# Reading a nanobody's interface with a periplasmic protein

The target is a periplasmic protein: MHGRLYLIALLLAGPALASEPSRYSYDEAPTDGYMYAVRYKQAKLACESLPDDLEADYAKAMRLTKEANPEFERTFVKGLAADLRWRKPATPEDQHLECDQSQHALRVTVSLARQWFPGAW

The binder starts as this nanobody, numbered sequentially rather than by an antibody scheme: QVKLQESGGGLVQPGESLTLSCAVSVRDSVIVSLGWYRQAPGKQREMVASINIFGDTTYLDSVKGRFTVSRDNTKNTVKLQMNSLKPEDTAIYYCNARVAGDGDVRDYWGQGTQVTVSS

Structure prediction before any mutation:
């Protein structure tokens, strides 16, 4: 049981760890499509539905990043195929928490895209 | 799980238009692409039009300029606008969804809708 929370945190810890002030830069290209795909799949697995505005924002972030990164689509396909070893939480409360964490990861991703493509929003 | 329901087929005259629609229902998964395939009697099934998660479209050469695929992500609906229909467009049209679950990517198919363009 406790390992599940650690695994979820590890899956969500990628860019969050890289968001330390010394690693955060407007000049860095948005990273690969793998993380975009994994975060999106995690949210779709954990949440019954996503807010329409978040869906639209995430889709826009993906399109902008794909146009800027020639490797985006290839790594996105890898992320879609990835086995996340996801398991449905035992309680509604744990599922709600996991959904909230997953949506937060999407919102962070959108926020980074807004910083890298400011004229596009 | 994944359910696809086509509508909009029928019998039309050459030069007329039809709109096919497909409602897609998924749970715990990501729709990677939506599209339309067709199969005429005695022929292999062929891709007609496809639209991916980024909004990129791909068309069979013989339908380019006449057919338009579009996607409504809010309702998970894919449509095929078919203009300037010809007798050679007569076929059963199948909705296709490529869906990513945890650890796999699968294609799902509707039951098909008949389009007949009289000769």
């Amino acid at each position: 049981m406790h390992g599940r929370l650690y695994l979820i945190a590890l899956l969500l810890a990628g860019p969050a760890l890289a968001s330390e002030p010394s690693r955060y830069s407007y000049d860095e290209a948005p990273t690969d499509g793998y993380m975009y795909a994994v975060r999106y799949k995690q949210a779709k697995l954990a949440c019954e539905s996503l807010p329409d505005d978040l869906e639209a924002d995430y889709a826009k972030a993906m399109r902008l990043t794909k146009e800027a990164n020639p490797e985006f689509e290839r790594t996105f396909v890898k992320g879609l195929a990835a086995d996340l070893r996801w398991r449905k939480p035992a309680t509604p409360e744990d599922q709600h928490l996991e959904c909230d964490q997953s949506q937060h990861a999407l919102r962070v991703t959108v926020s980074l895209a807004r910083q890298w493509f400011p004229g596009a929003w | 799980q994944v359910k696809l329901q086509e509508s909009g087929g029928g019998l039309v005259q050459p030069g007329e238009s039809l709109t096919l629609s497909c409602a897609v229902s998924v749970r715990d998964s990501v729709i990677v692409s939506l599209g339309w395939y067709r199969q005429a009697p005695g022929k292999q099934r062929e891709m007609v039009a496809s639209i991916n998660i980024f909004g990129d479209t791909t068309y069979l050469d013989s339908v380019k300029g006449r057919f338009t695929v579009s996607r409504d992500n809010t309702k998970n609906t894919v449509k095929l606008q078919m203009n300037s229909l010809k007798p050679e467009d007569t076929a059963i049209y199948y909705c296709n969804a490529r869906v990513a679950g945890d650890g796999d990517v699968r294609d799902y198919w509707g039951q098909g809708t008949q389009v007949t363009v009289s000769s």

Every structure and outcome here is a computed view of the interface, and none is a laboratory measurement.

## CDR2 and the helical patch around target Phe76

The first variant is Phe54Thr, in the binder's CDR2 loop, where Phe54 rests against target Met62, Lys66, Phe72, Glu73 and Phe76. Scoring Phe54Thr suggests poorer binding, so the starting design remains the running best. The variant cannot be placed reliably on the target; threonine is probably too small and polar to replace the ring.

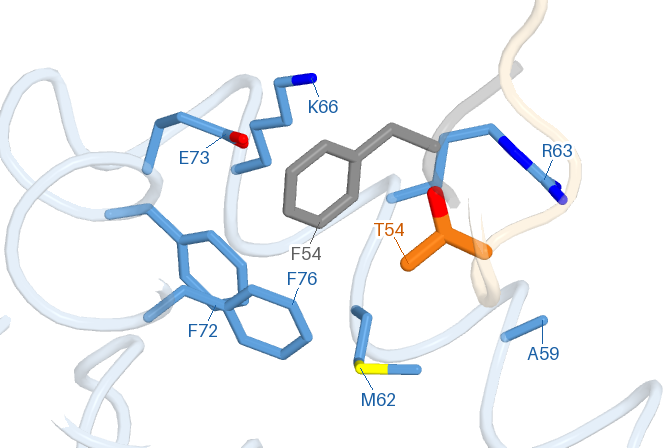
Phe54Thr near target Met62, Phe72 and Phe76, with the old side chain gray, the new one orange and target residues blue. Each close-up shows one of several predicted models, with close polar atoms joined by dashes; the description keeps to bonds found in a majority of the models.

Next come Val32Ile in CDR1 and Ile53Phe and Phe54Tyr in CDR2. Val32 touches target Leu80, while Ile53, next to the Phe54 ring, touches target Tyr40 and Phe76. Once these substitutions are made, the binder is predicted to bind far more loosely, and they are dropped. Its position is uncertain, though three larger side chains may crowd the interface.

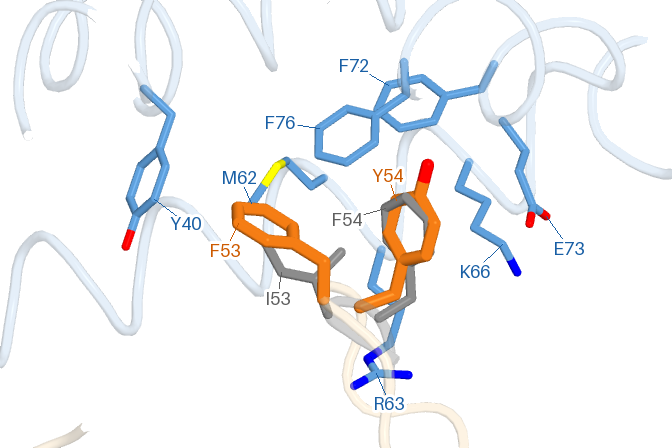
Phe54Tyr and Ile53Phe near target Tyr40, Met62 and Phe76.

## CDR3 and the target's Ala82 to Trp86 loop

Gly101Ala, Asp104Arg and Val105Ile all alter CDR3. The Gly101 backbone hydrogen-bonds to target Lys41, Asp104 grazes target Ala81, and Val105 rests against that same alanine. Here the combination lowers predicted binding and is discarded. The Ala81 contacts persist, but the Lys41 bond goes, as do contacts from binder Val30 to target Leu80 and binder Asp102 to target Leu45. The loop may have shifted, though no single substitution can be blamed.

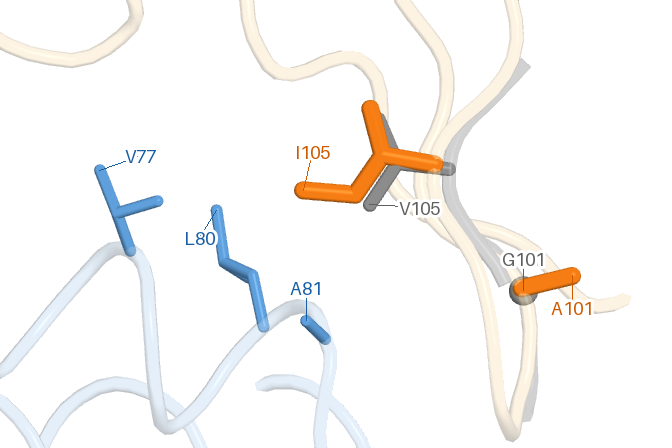
Val105Ile and Gly101Ala with target Val77, Leu80 and Ala81.

Asp102Asn neutralizes a binder residue that touches target Leu45, Asp83 and Leu84 and hydrogen-bonds to the target backbone at Leu84, Arg85 and Trp86. Scoring suggests roughly unchanged binding, so the running best stands. Asn102 keeps the Leu84 and Trp86 bonds and gains a backbone bond to target Lys41, while binder Gly103 loses its bond to target Ala82. Relief of repulsion from Asp83 may offset the lost contacts.

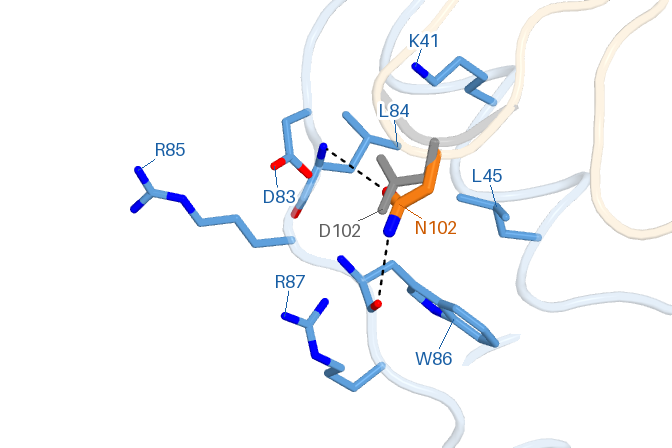
Asp102Asn among target Lys41, Asp83, Leu84 and Trp86.

## Binder positions 53 and 54

Ile53Trp puts a double ring where isoleucine meets target Tyr40 and Phe76. With it in place, the binder is expected to bind more loosely, and isoleucine stays. No dependable arrangement of the complex emerges; tryptophan may simply be too bulky.

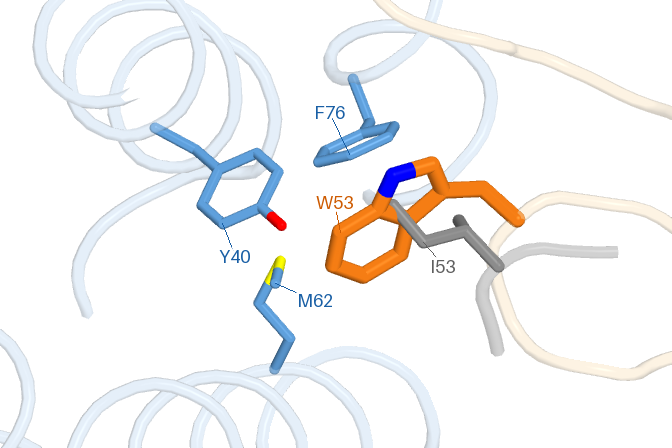
Ile53Trp near target Tyr40, Met62 and Phe76.

Phe54Trp enlarges the ring lying among target Met62, Phe72 and Phe76. Here the substitution sharply lowers predicted binding and is dropped. Its contacts are unclear, but the result suggests limited room around the phenyl ring.

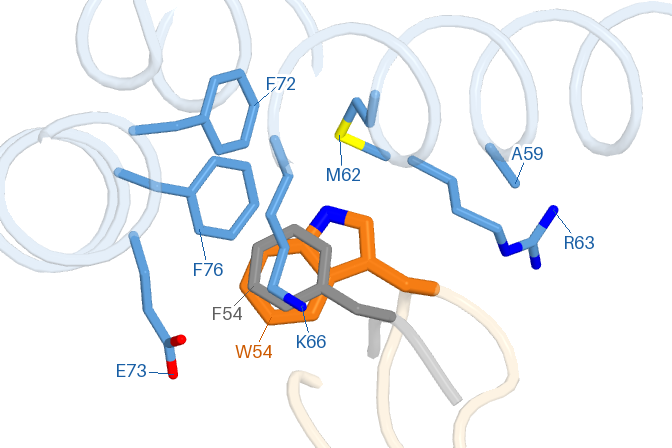
Phe54Trp near target Met62, Lys66, Phe72 and Phe76.

Ser29Glu, Ile53His and Phe54Ser replace a CDR1 serine that brushes target Lys44 and both CDR2 residues covering target Phe76. Scoring suggests much poorer binding, and none is kept. The binder has no settled placement, plausibly because two hydrophobic contacts become polar at once.

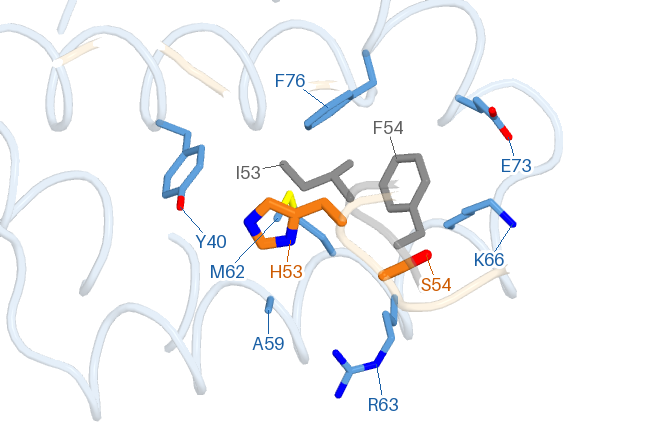
Phe54Ser and Ile53His, laid onto the earlier design's pose, near target Tyr40, Met62 and Phe76.

## CDR1 and CDR3 around target Leu45

The next variant combines Asp28Arg, Gly101Leu and Asp102Asn. In CDR1, Asp28 only skims target Lys44 and Leu45; in CDR3, Gly101 bonds to target Lys41 and Asp102 to the target loop's backbone. Once these changes are made, the binder is predicted to bind more tightly, and this becomes the running best.

Arg28 lies against target Leu45, hydrogen-bonds to its backbone and forms a salt bridge with target Glu48, despite the nearby positive charge of target Lys88. Leu101 makes little contact, and Asn102 still touches target Leu45 and Leu84. Arginine's reach and charge offer a plausible explanation, but this variant does not isolate them.

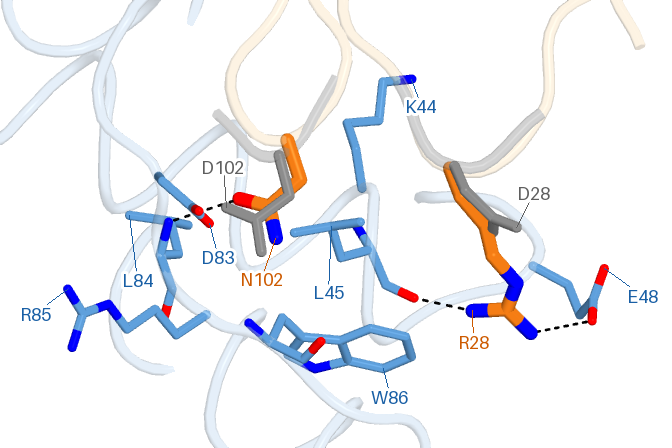
Asp102Asn and Asp28Arg with target Leu45, Glu48, Asp83 and Leu84.

## The target helix from Glu73 to Leu80

Ser29Thr, Ile53Met and Phe54Tyr follow. Ser29 brushes target Lys44, Ile53 now touches target Met62 as well as Tyr40 and Phe76, and Phe54 occupies its original site. Scoring suggests much poorer binding, so the set is rejected. Thr29 and Met53 keep the same partners, and Tyr54 hydrogen-bonds to target Glu73. The contacts do not explain so large a loss.

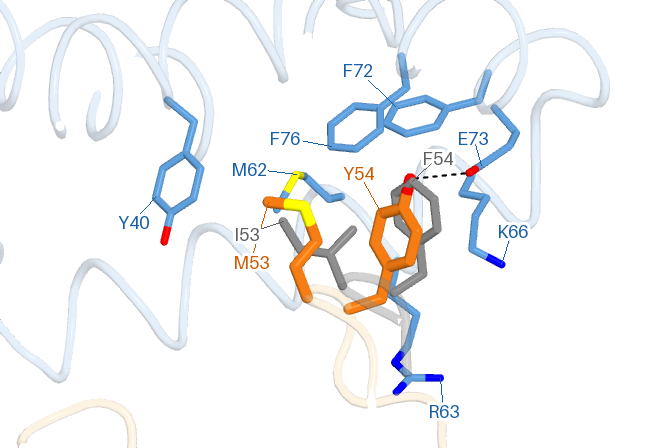
Phe54Tyr and Ile53Met near target Tyr40, Met62, Glu73 and Phe76.

Val32Tyr enlarges a CDR1 residue that rests only on target Leu80. Here the substitution raises predicted binding and joins the running best. Tyr32 spans target Phe76, Val77 and Leu80 and hydrogen-bonds to target Glu73. Binder Val30 and Val105 also regain contact with target Leu80 and Ala81, respectively. The ring probably covers hydrophobic surface that valine cannot reach, while its hydroxyl finds a polar partner.

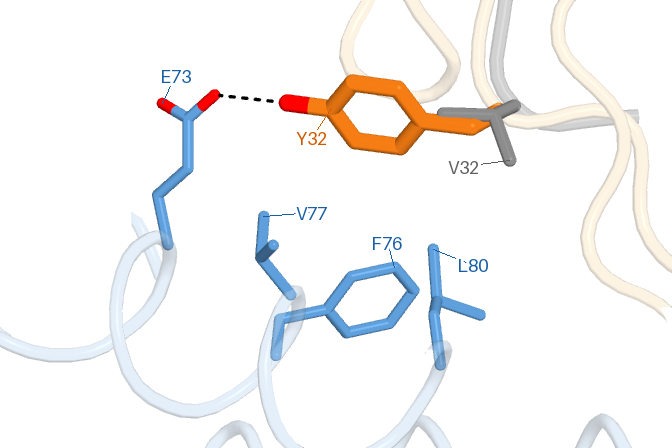
Val32Tyr beside target Glu73, Phe76, Val77 and Leu80.

Ile53Arg introduces a charge where isoleucine touches target Tyr40, Met62 and Phe76. With arginine there, the binder is expected to bind far more loosely, and the change is dropped. The complex cannot be modelled with confidence; burying a charge among these nonpolar groups is likely costly.

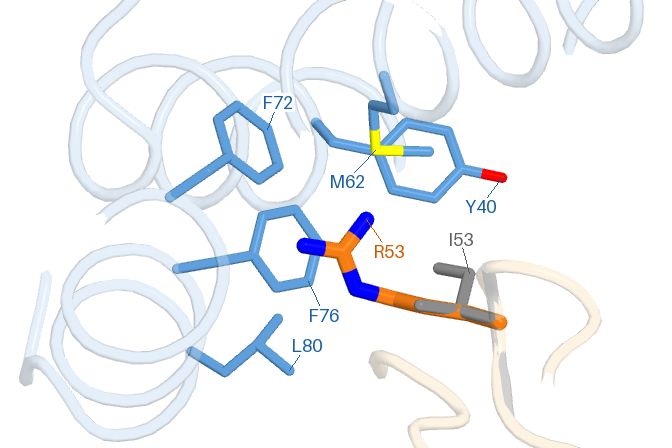
Ile53Arg, laid onto the earlier design's pose, near target Tyr40, Met62 and Phe76.

## CDR1 and CDR2 near target Glu48 and Glu73

Arg28Tyr replaces the binder arginine that engages target Leu45 and Glu48. Scoring suggests poorer binding, so arginine stays. Tyr28 still touches Leu45 but makes neither the backbone hydrogen bond nor the salt bridge, implying that those polar contacts matter beyond packing alone.

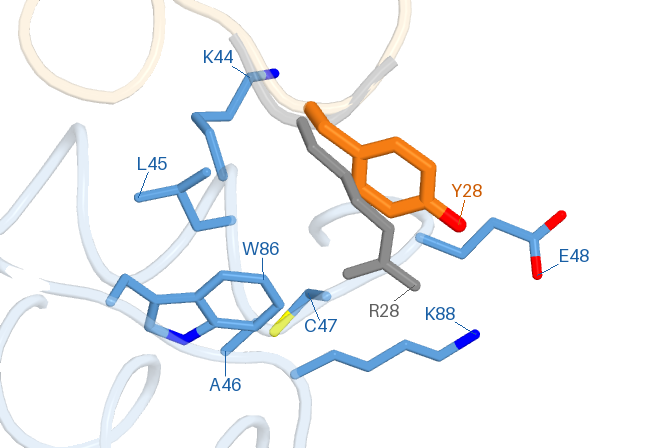
Arg28Tyr near target Leu45, Glu48 and Lys88.

Phe54Tyr now appears alone, adding a hydroxyl to the ring beside target Phe72, Glu73 and Phe76. Once it is made, the binder is predicted to bind more loosely, and phenylalanine is retained. Tyr54 keeps the old partners, reaches target Arg63 and bonds to Glu73. However, binder Arg28 loses its salt bridge and binder Tyr32 loses target Val77. Accommodating the hydroxyl may shift the binder at the expense of other contacts.

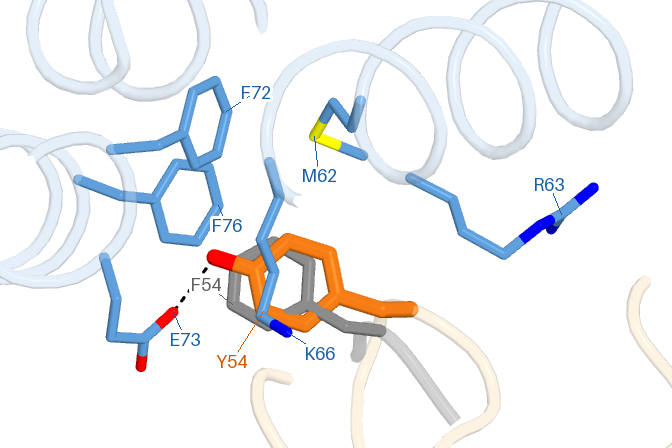
Phe54Tyr among target Arg63, Phe72, Glu73 and Phe76.

Val30Leu, Tyr32Arg and Asp56Asn come together. Val30 sits among target Tyr40, Lys41, Lys44 and Leu80, Tyr32 lies along the target's Phe76 helix, and Asp56 in CDR2 forms a salt bridge with target Lys66. Here the combination greatly lowers predicted binding and is discarded. No trustworthy placement results, but losing both an aromatic contact and a charge pair could account for the decline.

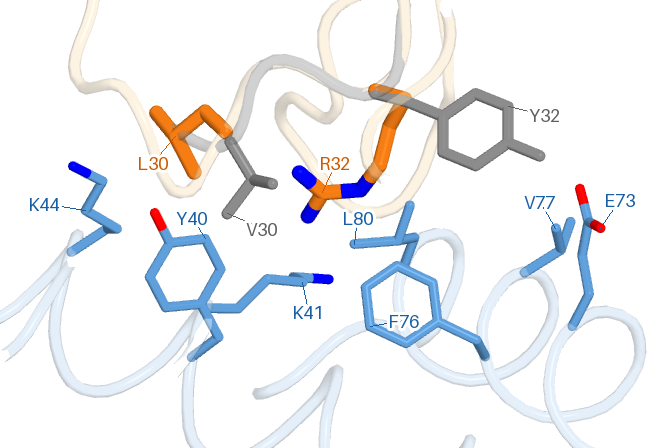
Tyr32Arg and Val30Leu, laid onto the earlier design's pose, near target Tyr40, Lys44, Phe76 and Leu80.

## Contacts across the three binder loops

Ile53Leu, Phe54His and Gly103Asp alter the CDR2 pair on target Phe76 and a CDR3 glycine that lightly touches target Lys41 and Ala81 to Asp83. Scoring suggests much poorer binding, leaving the running best unchanged. The binding geometry is unresolved; histidine's smaller, polar ring is one suspect.

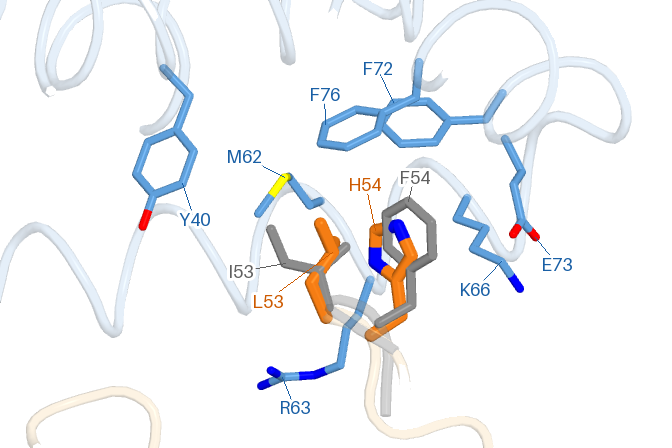
Phe54His and Ile53Leu, laid onto the earlier design's pose, near target Met62, Phe72 and Phe76.

Ile53Leu and Gly103Asp return with Asp56Glu, which lengthens the acid paired with target Lys66. With these in place, the binder is expected to bind about as before, and they are not carried forward. Leu53 retains only target Phe76, Glu56 preserves the salt bridge, and Asp103 rests against target Asp83. New hydrogen bonds from binder Asn52 and Asn102 may compensate for lost packing. The comparison points to Phe54His as the previous variant's likely problem.

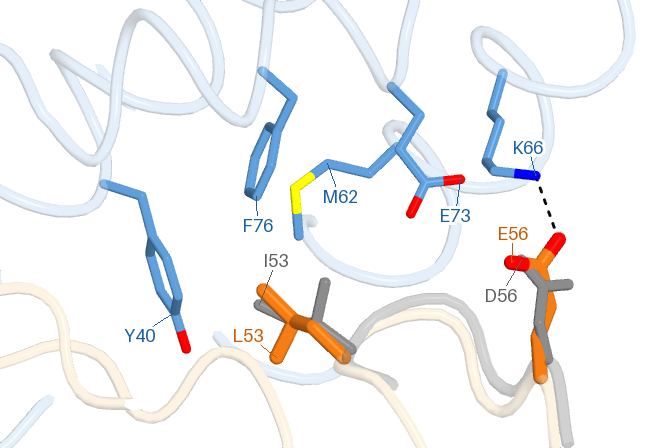
Ile53Leu and Asp56Glu with target Tyr40, Lys66, Glu73 and Phe76.

Tyr32Ile, Asp56Glu and Arg98Asn change the ring along the target's Phe76 helix, the partner of target Lys66, and a CDR3 residue with no consistent target contact. Here the set lowers predicted binding and is dropped. Glu56 keeps the bridge and Asn98 remains uninvolved, but Ile32 reaches only target Leu80, and binder Val105 loses target Ala81. Losing tyrosine's coverage probably outweighs the contacts that binder Asn102 gains with target Asp83 and Leu84.

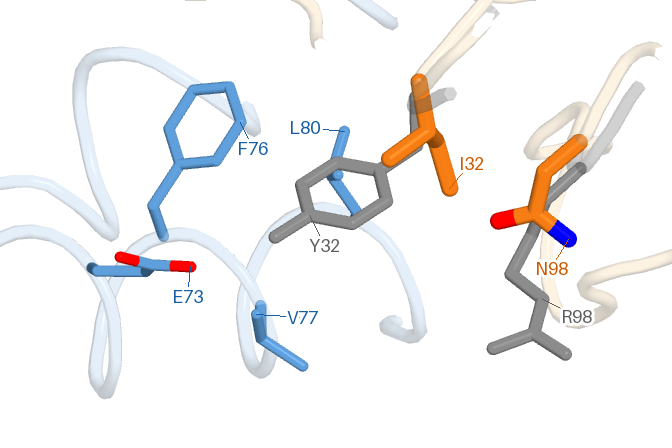
Tyr32Ile and Arg98Asn with target Glu73, Phe76, Val77 and Leu80.

Arg28Asp, Leu34Met and Asp56Glu alter the binder's partners for target Glu48 and Lys66, plus Leu34, a CDR1 residue without lasting target contact. Scoring suggests poorer binding, and the running best holds. Glu56 keeps its bridge, but Asp28 only touches target Leu45. Binder Arg27 also loses a salt bridge to Glu48, although binder Thr74 gains a hydrogen bond to target Asp52. As with Arg28Tyr, losing arginine's polar contacts is the likely cause.

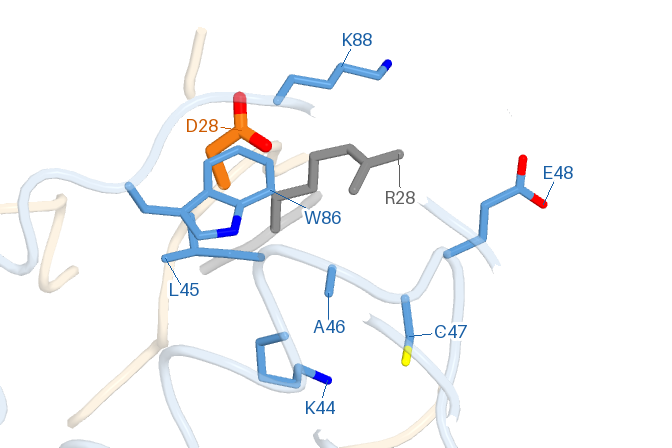
Arg28Asp near target Lys44, Leu45 and Glu48.

Gly103Gln adds a side chain where the binder only grazes target Lys41 and Ala81 to Asp83. Once it is made, the binder is predicted to bind more tightly, and the variant becomes the running best. Gln103 rests against target Asp83, binder Asn52 gains a hydrogen bond to target Glu73, and binder Asn102 gains bonds to the target backbone at Leu84 and Arg85. These gains also accompanied Asp103 in the Ile53Leu and Asp56Glu variant, so a side chain here may help seat the loop, with glutamine adding no negative charge beside Asp83.

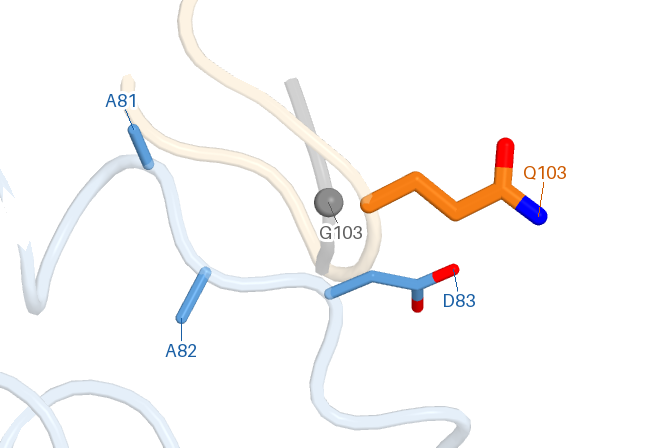
Gly103Gln beside target Ala81, Ala82 and Asp83.

## The whole interface

The best design overall carries Asp28Arg, Val32Tyr, Gly101Leu, Asp102Asn and Gly103Gln. It is predicted to bind far better than the start, and its interface is modelled with confidence.

Its sequence is: QVKLQESGGGLVQPGESLTLSCAVSVRRSVIYSLGWYRQAPGKQREMVASINIFGDTTYLDSVKGRFTVSRDNTKNTVKLQMNSLKPEDTAIYYCNARVALNQDVRDYWGQGTQVTVSS

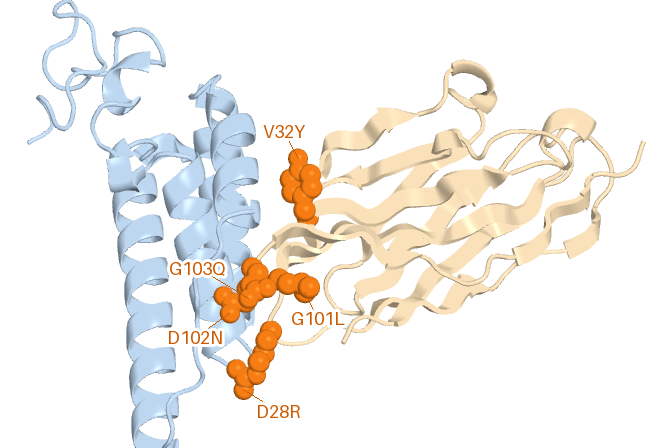
The final complex, with the target pale blue, the binder pale orange and side chains that differ from the start as orange spheres.

The predictions favor a closely fitted hydrophobic center around target Phe76: phenylalanine at binder position 54, isoleucine at 53, and tyrosine at 32 to cover the helix and reach target Glu73. Leucine at 53 appears tolerable in one combination. Binder Val30, Ala100 and Val105 extend this nonpolar surface around target Leu80.

Around that center, they favor binder Arg28 joining Arg27 at target Glu48, and an acid at binder position 56 facing target Lys66. In CDR3, either asparagine or aspartate at 102 can bond to the target loop's backbone, and glutamine suits 103. Leu101 is carried along, but its own contribution is untested.

Above all, the predictions argue against replacing binder Phe54, since every variant that does so fares worse, even with another aromatic residue. They also discourage large rings or a positive charge at 53, and giving up Arg28 or Tyr32.